# Designing a nanobody against a bacterial DUF3127 domain-containing protein

Target sequence: MEFSGKIIAVLSPKSGVGKATGNEWKAQEYVIESHEQYPKRMCFEVFGGDKIQQFNIQLNEEITVSFDIDARQWQDRWFNSIRAWKVERETTGGLSSPATNVTYTSTPQPSPTNTPEFTQGDANDDLPF

Starting nanobody, numbered sequentially rather than by an antibody scheme: QVQLVESGGGSVQAGGSLRLSCAASGSTDYTYDYGWFRQAPGKEREGVAALSIIEDELYYADSVKGRFTVSLDNAKNTVYLQMNSLKPEDTALYYCAAARAYGPGGLYVGAYNYWGQGTQVTVSA

Backbone model:
Amino acid sequence: MEFSGKIIAVLSPKSGVGKATGNEWKAQEYVIESHEQYPKRMCFEVFGGDKIQQFNIQLNEEITVSFDIDARQWQDRWFNSIRAWKVERETTGGLSSPATNVTYTSTPQPSPTNTPEFTQGDANDDLPF
Amino acid sequence: QVQLVESGGGSVQAGGSLRLSCAASGSTDYTYDYGWFRQAPGKEREGVAALSIIEDELYYADSVKGRFTVSLDNAKNTVYLQMNSLKPEDTALYYCAAARAYGPGGLYVGAYNYWGQGTQVTVSA
């Protein structure tokens, strides 16, 4: 399962030493928000110090998270687990879409930049330029 | 995925002791919680003892507190159930169970995804 969007929260890591095992464990939670018209948010976990360091997820990053879901019972309730196993990053930041040039008004306005609906004709090319 | 194989079951007189073992193999990248469950004829499967790694807790059913001890040998990936002062009502098929460690585990059947085949324990009066 995959979820793409912007990292909007990096929560404090948790760690401990297993009472029965003596092994160290580490986990960290993050929140990612989608770019849909009605954005969705997913809180997900990275388990393991090595994976936390390898994925190196930072606030405001644009990523695609591959994750597994699971559920466990506690008393008469169930709770979900959302655990990342892969993180992918796009190689292009938004290229300057120069506020080409004929920025009028139809989007909420900053200073004159482009009008987004006029670029739909570039359907084959999502390059920010 | 983890595979679980129980051993150490058998017949014993009341007041006796048994040690069950559960060898865990497979899975490369996960820490697991473990539990012991039992099912007597005509009854539902019930939790006996469990280890929760994230919560750093041990759980015991009231009926076995002070008599049973759950432990894990991390070097061998083997979980144990030491059963002392056994009673005829402890007679059941004993199952080892595991789940990926997240949140609390406890003695709930629904908290575990992986199950062994079970080992029979019979306690005669």
């Amino acid at each position: 399962m995959e979820f793409s969007g912007k990292i909007i929260a990096v929560l404090s890591p948790k760690s401990g030493v297993g009472k029965a095992t003596g092994n160290e464990w580490k986990a960290q939670e993050y929140v990612i928000e989608s770019h849909e018209q009605y954005p969705k948010r997913m809180c997900f976990e990275v388990f393991g110090g090595d994976k936390i360091q390898q994925f190196n997820i930072q606030l405001n990053e644009e990523i695609t998270v591959s994750f597994d879901i699971d559920a466990r019972q506690w008393q008469d309730r169930w709770f979900n687990s959302i655990r990342a196993w892969k993180v992918e990053r796009e190689t292009t930041g938004g290229l300057s879409s120069p506020a080409t040039n004929v920025t009028y008004t139809s989007t909420p306005q900053p200073s004159p930049t482009n009008t987004p609906e006029f670029t739909q004709g570039d359907a084959n090319d999502d390059l920010p330029f | 995925q983890v595979q679980l194989v129980e051993s150490g079951g058998g017949s014993v007189q009341a007041g006796g002791s048994l040690r069950l073992s559960c060898a865990a193999s497979g899975s490369t990248d996960y820490t697991y919680d473990y539990g012991w469950f039992r099912q007597a004829p005509g009854k539902e499967r019930e939790g006996v003892a469990a280890l929760s790694i994230i919560e750093d807790e041990l759980y015991y059913a009231d009926s076995v507190k002070g008599r049973f001890t759950v432990s894990l040998d991390n070097a061998k990936n083997t979980v144990y159930l030491q059963m002392n002062s056994l009673k005829p009502e402890d007679t059941a098929l004993y199952y080892c169970a595991a789940a990926r460690a997240y949140g609390p585990g406890g003695l709930y059947v629904g908290a575990y995804n992986y199950w062994g085949q079970g080992t029979q324990v019979t306690v005669s009066a």

Every structure and effect described here is a computed prediction, with no lab measurement behind it.

## CDR loops along the target's strands

Is predicted binding lower or higher after the binder swaps Asp29Ser and Tyr102Phe?

Result: Lower, so the starting design remains the incumbent, the best so far. The variant has no reliable pose. Tyr102 packs against target Asp70, Arg72, Phe79 and Ser81 and hydrogen-bonds to the backbone of Ala71 and Arg72. Phenylalanine lacks its hydroxyl, which may matter, though Asp29 also gives up a charge near target Lys51.

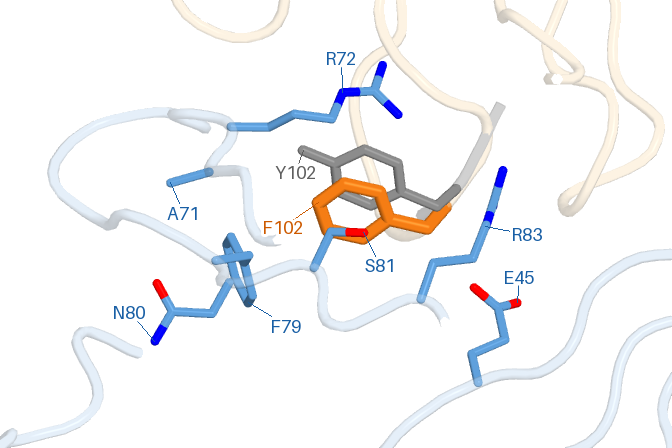
Tyr102Phe near target Ala71, Arg72 and Phe79, with the old side chain gray, the new one orange and target residues blue. Here and below, any dashes link polar atoms that lie close in one sampled model; the text goes by what most predictions agree on, which may be fewer bonds.

What effect do Ile54Arg and Leu58Pro in CDR2 have on predicted affinity?

Result: Affinity increases, and both swaps enter the incumbent. Arg54 preserves isoleucine's packing on target Trp25 and Phe47 and adds a salt bridge to Glu45, despite the like charge of nearby Arg83. Arginine plausibly suits this spot because it combines a long hydrocarbon stem with a charged tip. Pro58 also gains contact with target Ala20, so either swap could contribute.

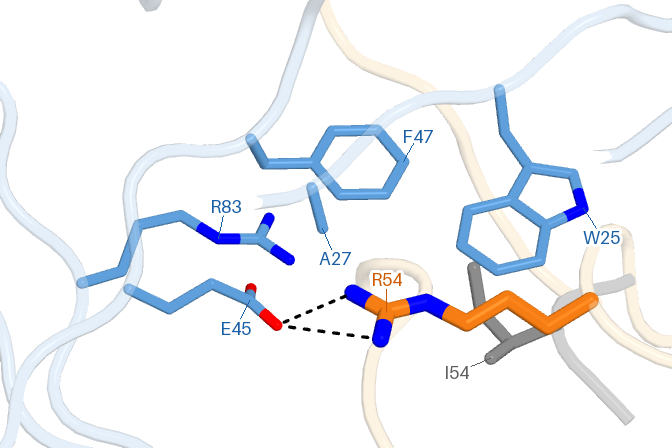
Ile54Arg beside target Trp25, Glu45, Phe47 and Arg83.

How do Asp33Asn, Glu55Gly, Asp56Glu and Tyr102Asp change predicted affinity?

Result: They probably lower it greatly, and the incumbent stays. No dependable pose emerges. Asn33 cannot keep aspartate's salt bridge to target Arg72, while Asp102 replaces a well-packed ring with a negative charge near target Asp70. Both look costly, but the two CDR2 swaps beside target Lys19 could share the blame.

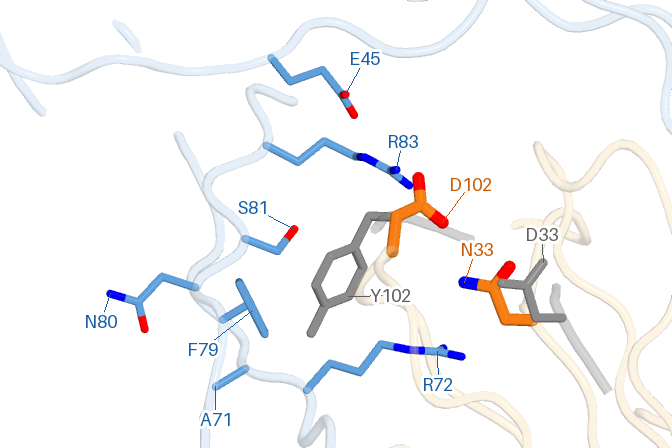
Tyr102Asp and Asp33Asn with target Ala71, Arg72 and Ser81.

Do Asp56Trp and Asn113Gln damage predicted binding?

Result: They do; binding suffers badly and the variant is dropped. Binder Asp56 rests against target Lys19, while Asn113 only grazes target Asp70. A bulky, uncharged tryptophan may fit poorly by that lysine-bearing loop, although the pose is too uncertain to show it.

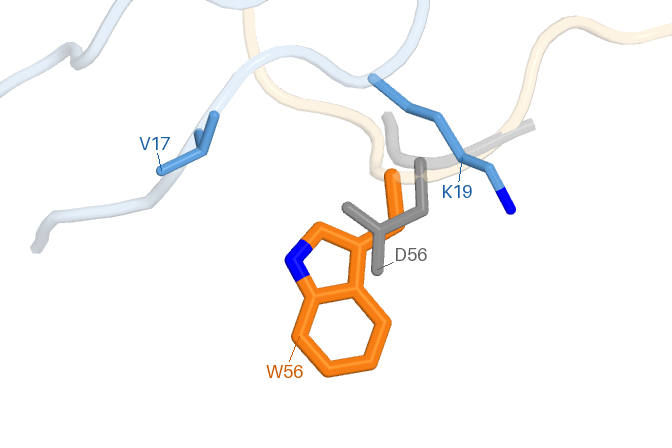
Asp56Trp near target Val17 and Lys19.

Would Tyr102Trp and Pro104Phe in CDR3 likely compromise the binder's hold?

Result: Yes, the predicted hold weakens, and neither swap is kept. Trp102 reaches target Phe79, Asn80 and Phe129, and Phe104 adds Arg72 to proline's contacts with Trp74, Pro128 and Phe129. However, tyrosine's packing on Asp70 and its hydrogen bonds to the backbone of Ala71 and Arg72 disappear. Extra aromatic surface apparently fails to compensate.

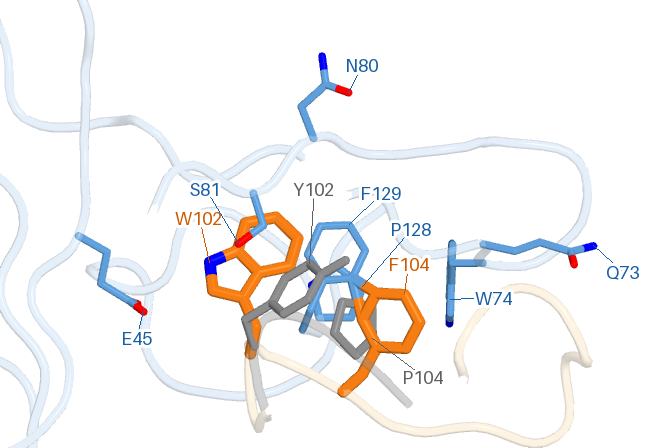
Tyr102Trp and Pro104Phe among target Trp74, Ser81, Pro128 and Phe129.

## The target's loops and the surface around them

Is predicted binding lower or higher after Leu51Asp, Ile53Leu, Gly105Val and Tyr108Leu?

Result: Much lower, leaving the incumbent in place. In CDR2, Leu51 and Ile53 lie against target Ala20 and Asn23. In CDR3, Tyr108 covers target Gln73, Trp74 and Gln75, which Gly105 lies close to. Charging a nonpolar contact, removing a ring or crowding the glycine could each hurt, and no trustworthy pose is available to separate them.

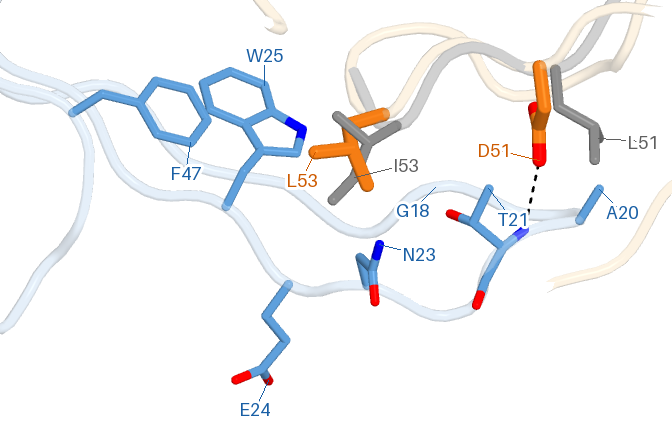
Ile53Leu and Leu51Asp near target Ala20, Asn23 and Trp25.

What do Arg54Gly, Pro58Leu, Gly110Glu and Ala111Ser do to predicted affinity?

Result: Affinity decreases sharply, and the variant, which has no settled pose, is discarded. Gly54 has no side chain to pack on target Trp25 and Phe47 or pair with Glu45, making it a natural suspect. The CDR3 swaps may also disturb the backbone hydrogen bonds that Gly110 and Ala111 make with target Gln73 and Arg72.

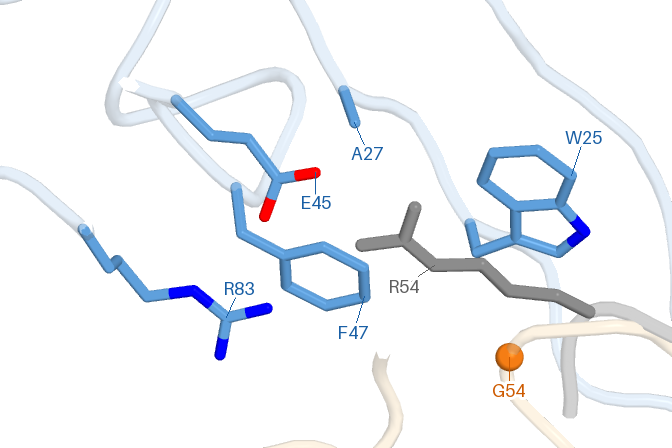
Arg54Gly, laid onto the incumbent's pose, by target Trp25, Glu45 and Phe47.

How do Tyr30Asp in CDR1 and Glu57Lys in CDR2 change predicted affinity?

Result: They probably raise it, and both are carried forward. Tyr30 has no lasting target contact, whereas Asp30 forms a salt bridge with target Arg83. That may also offset the positive charge of binder Arg54 and Arg100 nearby. Position 57 stays clear of the target, but an indirect role is possible, since neighbouring Asp56 regains a hydrogen bond to the backbone of target Lys19.

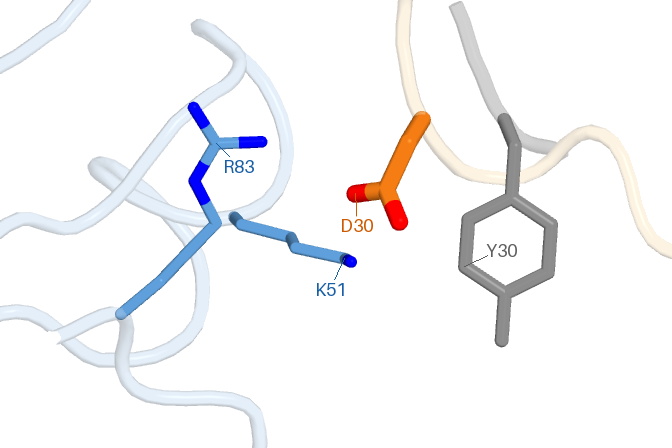
Tyr30Asp with target Lys51 and Arg83.

## CDR3 and the strand bearing target Arg72

Do Arg54Leu, Tyr102Ile, Pro104Leu and Gly105Tyr damage predicted binding?

Result: They do, severely, so the incumbent stands. Leu54 cannot form a salt bridge with target Glu45, and Ile102 cannot supply tyrosine's hydrogen bond to Asp70. The other swaps change the loop's shape and bulk beside target Trp74. No reliable pose remains, suggesting that nonpolar surface is a poor substitute for these polar contacts.

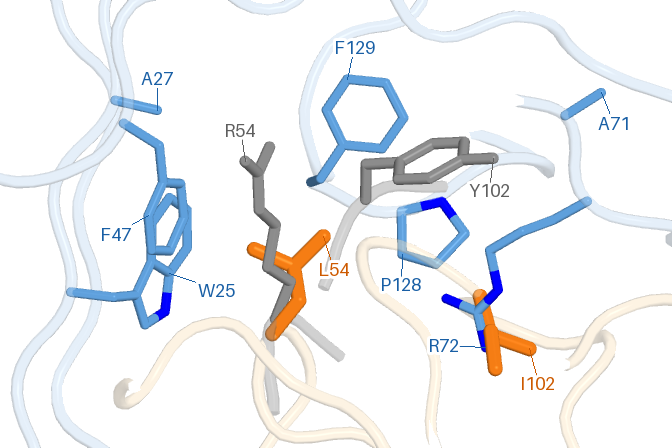
Tyr102Ile and Arg54Leu, laid onto the incumbent's pose, near target Trp25, Phe47 and Arg72.

Would Tyr32Gln and Ala111Ser likely compromise the binder's hold?

Result: Yes, the modelled hold weakens greatly, and the pair is rejected. Gln32 reaches target Phe47 and Arg83, where tyrosine had no steady contact. But Ser111 loses alanine's backbone hydrogen bond to target Arg72, the binder shifts, and the salt bridge from its Asp30 to Arg83 breaks. The new contact seems to come at the expense of established ones.

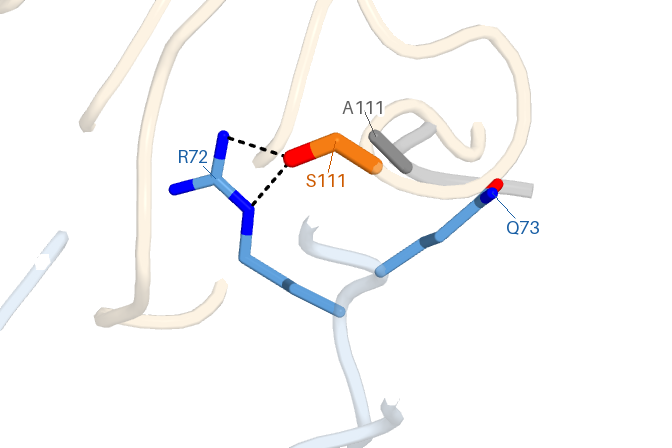
Ala111Ser beside target Arg72 and Gln73.

Is predicted binding lower or higher after Ala101Arg and Tyr112Phe?

Result: Far lower; the incumbent is unchanged. Binder Ala101 hydrogen-bonds through its backbone to target Arg83, while Tyr112 only brushes Arg72. A long, positive side chain near those two arginines could bring crowding and repulsion, though the variant yields no credible pose to confirm this.

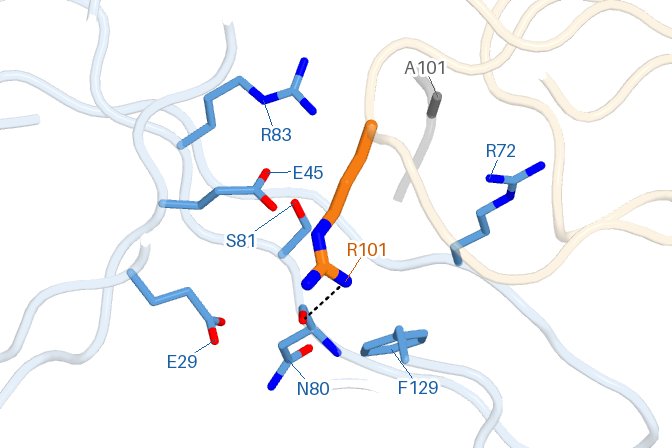
Ala101Arg near target Glu45, Arg72 and Arg83.

What effect do Gly103Trp and Ala111His have on predicted affinity?

Result: Affinity decreases steeply, and neither swap survives. Both small residues sit by target Arg72, with Ala111 bonded to it through the backbone. The binder is no longer placed with confidence, perhaps because rings at these positions keep CDR3 from approaching the strand closely.

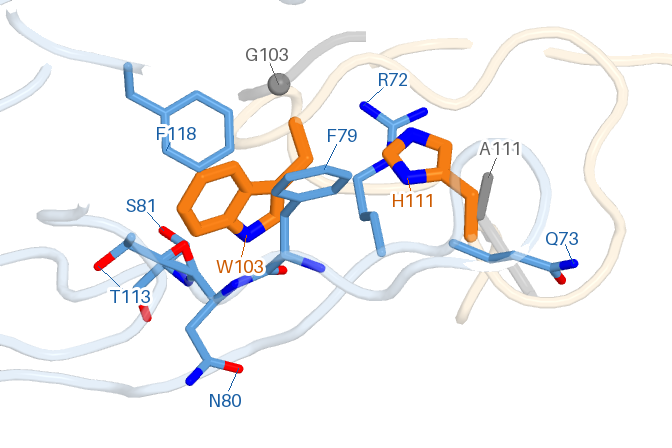
Gly103Trp and Ala111His, laid onto the incumbent's pose, by target Arg72, Gln73 and Phe79.

How do Pro104Trp and Asn113Lys change predicted affinity?

Result: They probably lower it substantially, so the incumbent stays. Pro104 packs on target Trp74 and Pro128, and Asn113 now hydrogen-bonds to Asp70. Lysine might seem a good partner for that aspartate, yet no convincing pose forms. Its extra length, or the loss of proline's compact, rigid ring, may be responsible.

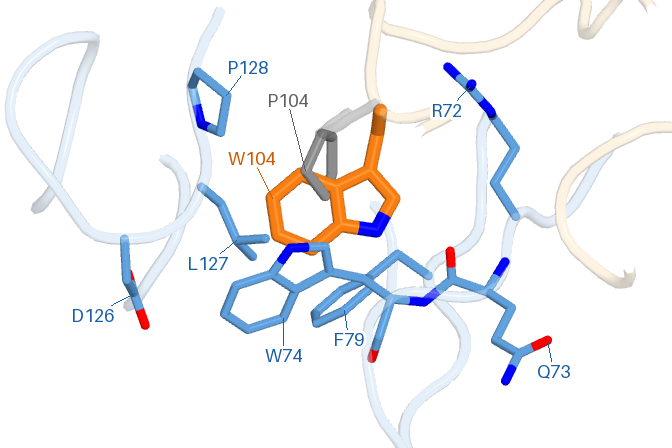
Pro104Trp, laid onto the incumbent's pose, near target Trp74, Phe79 and Pro128.

Do Pro104Glu and Gly110Val damage predicted binding?

Result: They do; binding suffers heavily and the variant is set aside without a reliable pose. Glutamate brings a charge to the nonpolar contact with target Trp74 and Pro128. Valine adds a branched side chain where Gly110 pairs backbone to backbone with target Gln73. Either could unsettle CDR3.

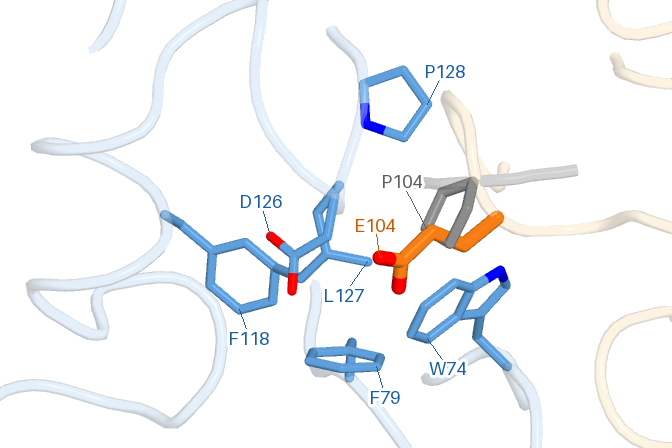
Pro104Glu, laid onto the incumbent's pose, beside target Trp74, Phe79 and Pro128.

## The Trp25 and Phe47 patch and the flanks of CDR3

Would Arg54Phe and Tyr112Phe likely compromise the binder's hold?

Result: Yes, the predicted hold is far weaker, and the incumbent remains. Phe54 still packs on target Trp25 and Phe47 but loses the salt bridge to Glu45. Position 112 skims target Arg72 both before and after. The missing bridge is the clearest change, suggesting that it outweighs any relief from repulsion by target Arg83.

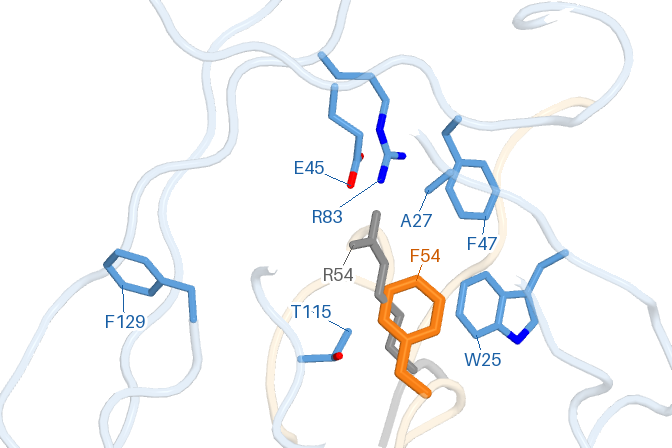
Arg54Phe with target Trp25, Glu45, Phe47 and Arg83.

Is predicted binding lower or higher after Arg54Met, Asp56Leu, Tyr108Met and Ala111Glu?

Result: Much lower, and all four are dropped. Met54 lacks the charge for target Glu45, and Leu56 lacks aspartate's ability to hydrogen-bond to the Lys19 backbone. Tyr108 loses its ring beside target Trp74, and position 111 grows next to Arg72. With the pose uncertain, no single cause can be identified.

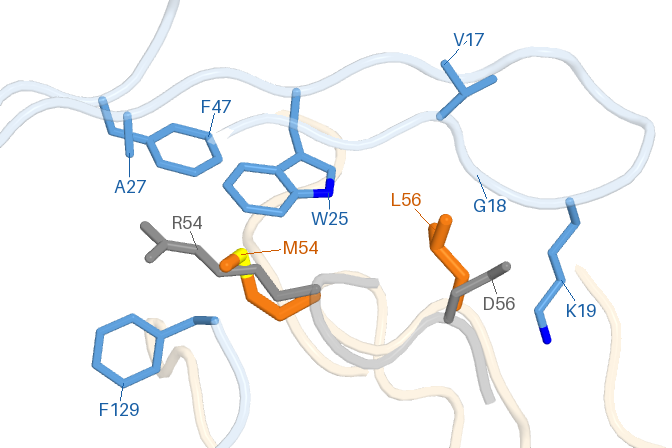
Arg54Met and Asp56Leu, laid onto the incumbent's pose, near target Lys19, Trp25 and Phe47.

What do Pro58Phe and Gly103Tyr do to predicted affinity?

Result: Affinity decreases, so the incumbent stands. Both rings find partners: Phe58 meets target Ala20, and Tyr103 packs on Phe79 and makes a backbone hydrogen bond to Arg72. Meanwhile, binder Tyr102 turns up against Glu45 and loses its hydrogen bonds to Asp70 and the Ala71 backbone. The added bulk may displace a more useful neighbour.

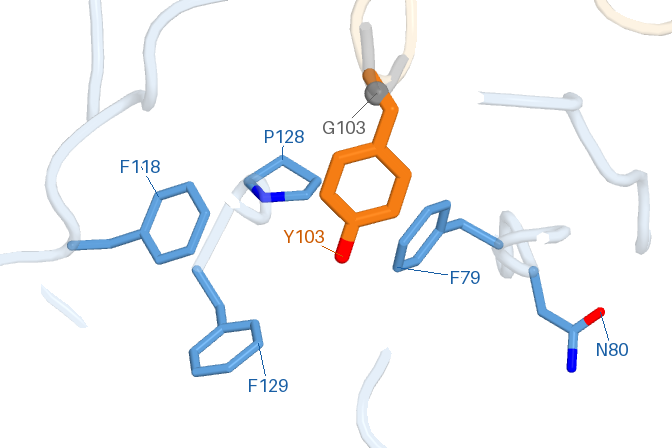
Gly103Tyr near target Phe79, Asn80 and Phe129.

How do Tyr32Gln, Pro58Leu, Gly110Pro and Tyr112Phe change predicted affinity?

Result: They probably raise it, and this variant becomes the incumbent. Gln32 packs on target Phe47, as binder Thr31 and Arg54 leave it. Pro110 replaces glycine's backbone hydrogen bonds to target Gln73 with packing and may stiffen the loop. Leu58 and Phe112 contribute little direct contact. Binder Asp29 gains a salt bridge to target Lys51, and Asp30 adds contacts with Phe47 and Arg83.

No one swap can take the credit. Three of the four also appear in losing variants, so a failed combination need not condemn each member.

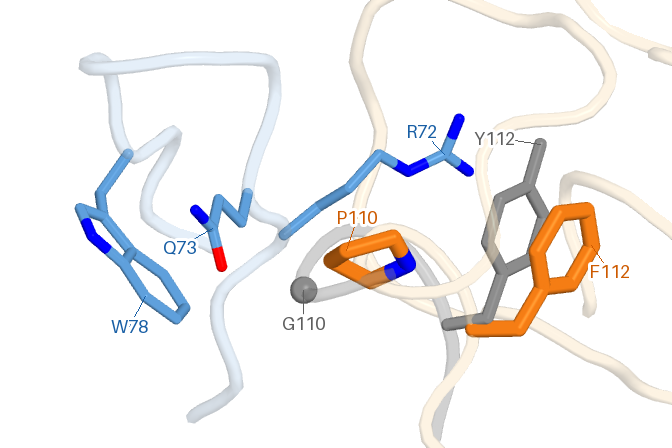
Gly110Pro and Tyr112Phe beside target Arg72, Gln73 and Trp78.

## The whole interface

This last variant is the best overall, with a confidently modelled interface and far better predicted binding than the start. It carries Tyr30Asp, Tyr32Gln, Ile54Arg, Glu57Lys, Leu58 restored, Gly110Pro and Tyr112Phe.

Final sequence: QVQLVESGGGSVQAGGSLRLSCAASGSTDDTQDYGWFRQAPGKEREGVAALSIREDKLYYADSVKGRFTVSLDNAKNTVYLQMNSLKPEDTALYYCAAARAYGPGGLYVPAFNYWGQGTQVTVSA

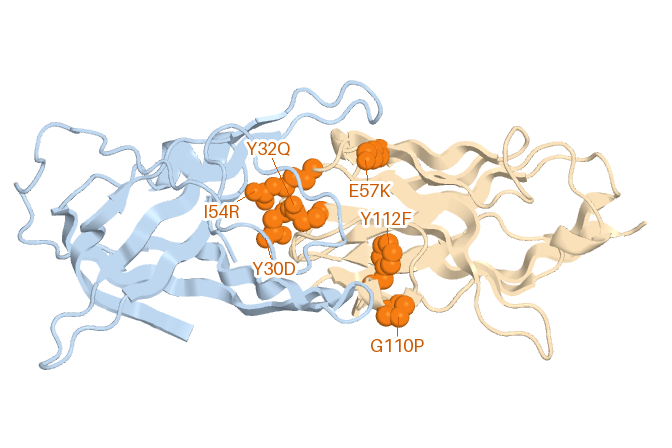
The final complex, with the target pale blue, the binder pale orange and side chains that differ from the start as orange spheres.

## What this target wants from a binder

The predictions favor matched charges across the target's face. Binder Asp29, Asp30 and Asp33 pair with target Lys51, Arg83 and Arg72, while binder Arg54 and Arg100 pair with Glu45 and Asp68. Position 54 appears to need both reach and positive charge, to lie on Trp25 while meeting Glu45.

They also favor small polar groups and close packing. Binder Asp56 hydrogen-bonds along the target loop from Lys19 to Thr21, Asn113 bonds to Asp70, and Gln32 rests on Phe47. In CDR3, compact residues at 101, 103, 104 and 111 lie against target Arg72, with Pro104 and Tyr108 meeting Trp74 and Pro110 meeting Gln73. Tyr102 is worth retaining because every variant replacing it fares worse, although it is not among the final model's main contacts.

The predictions argue against neutralizing position 54, putting hydrophobic bulk at 56, or enlarging the small CDR3 residues along Arg72, especially where new packing costs an existing salt bridge or hydrogen bond. Every variant combines swaps, so these preferences remain inferences about individual positions.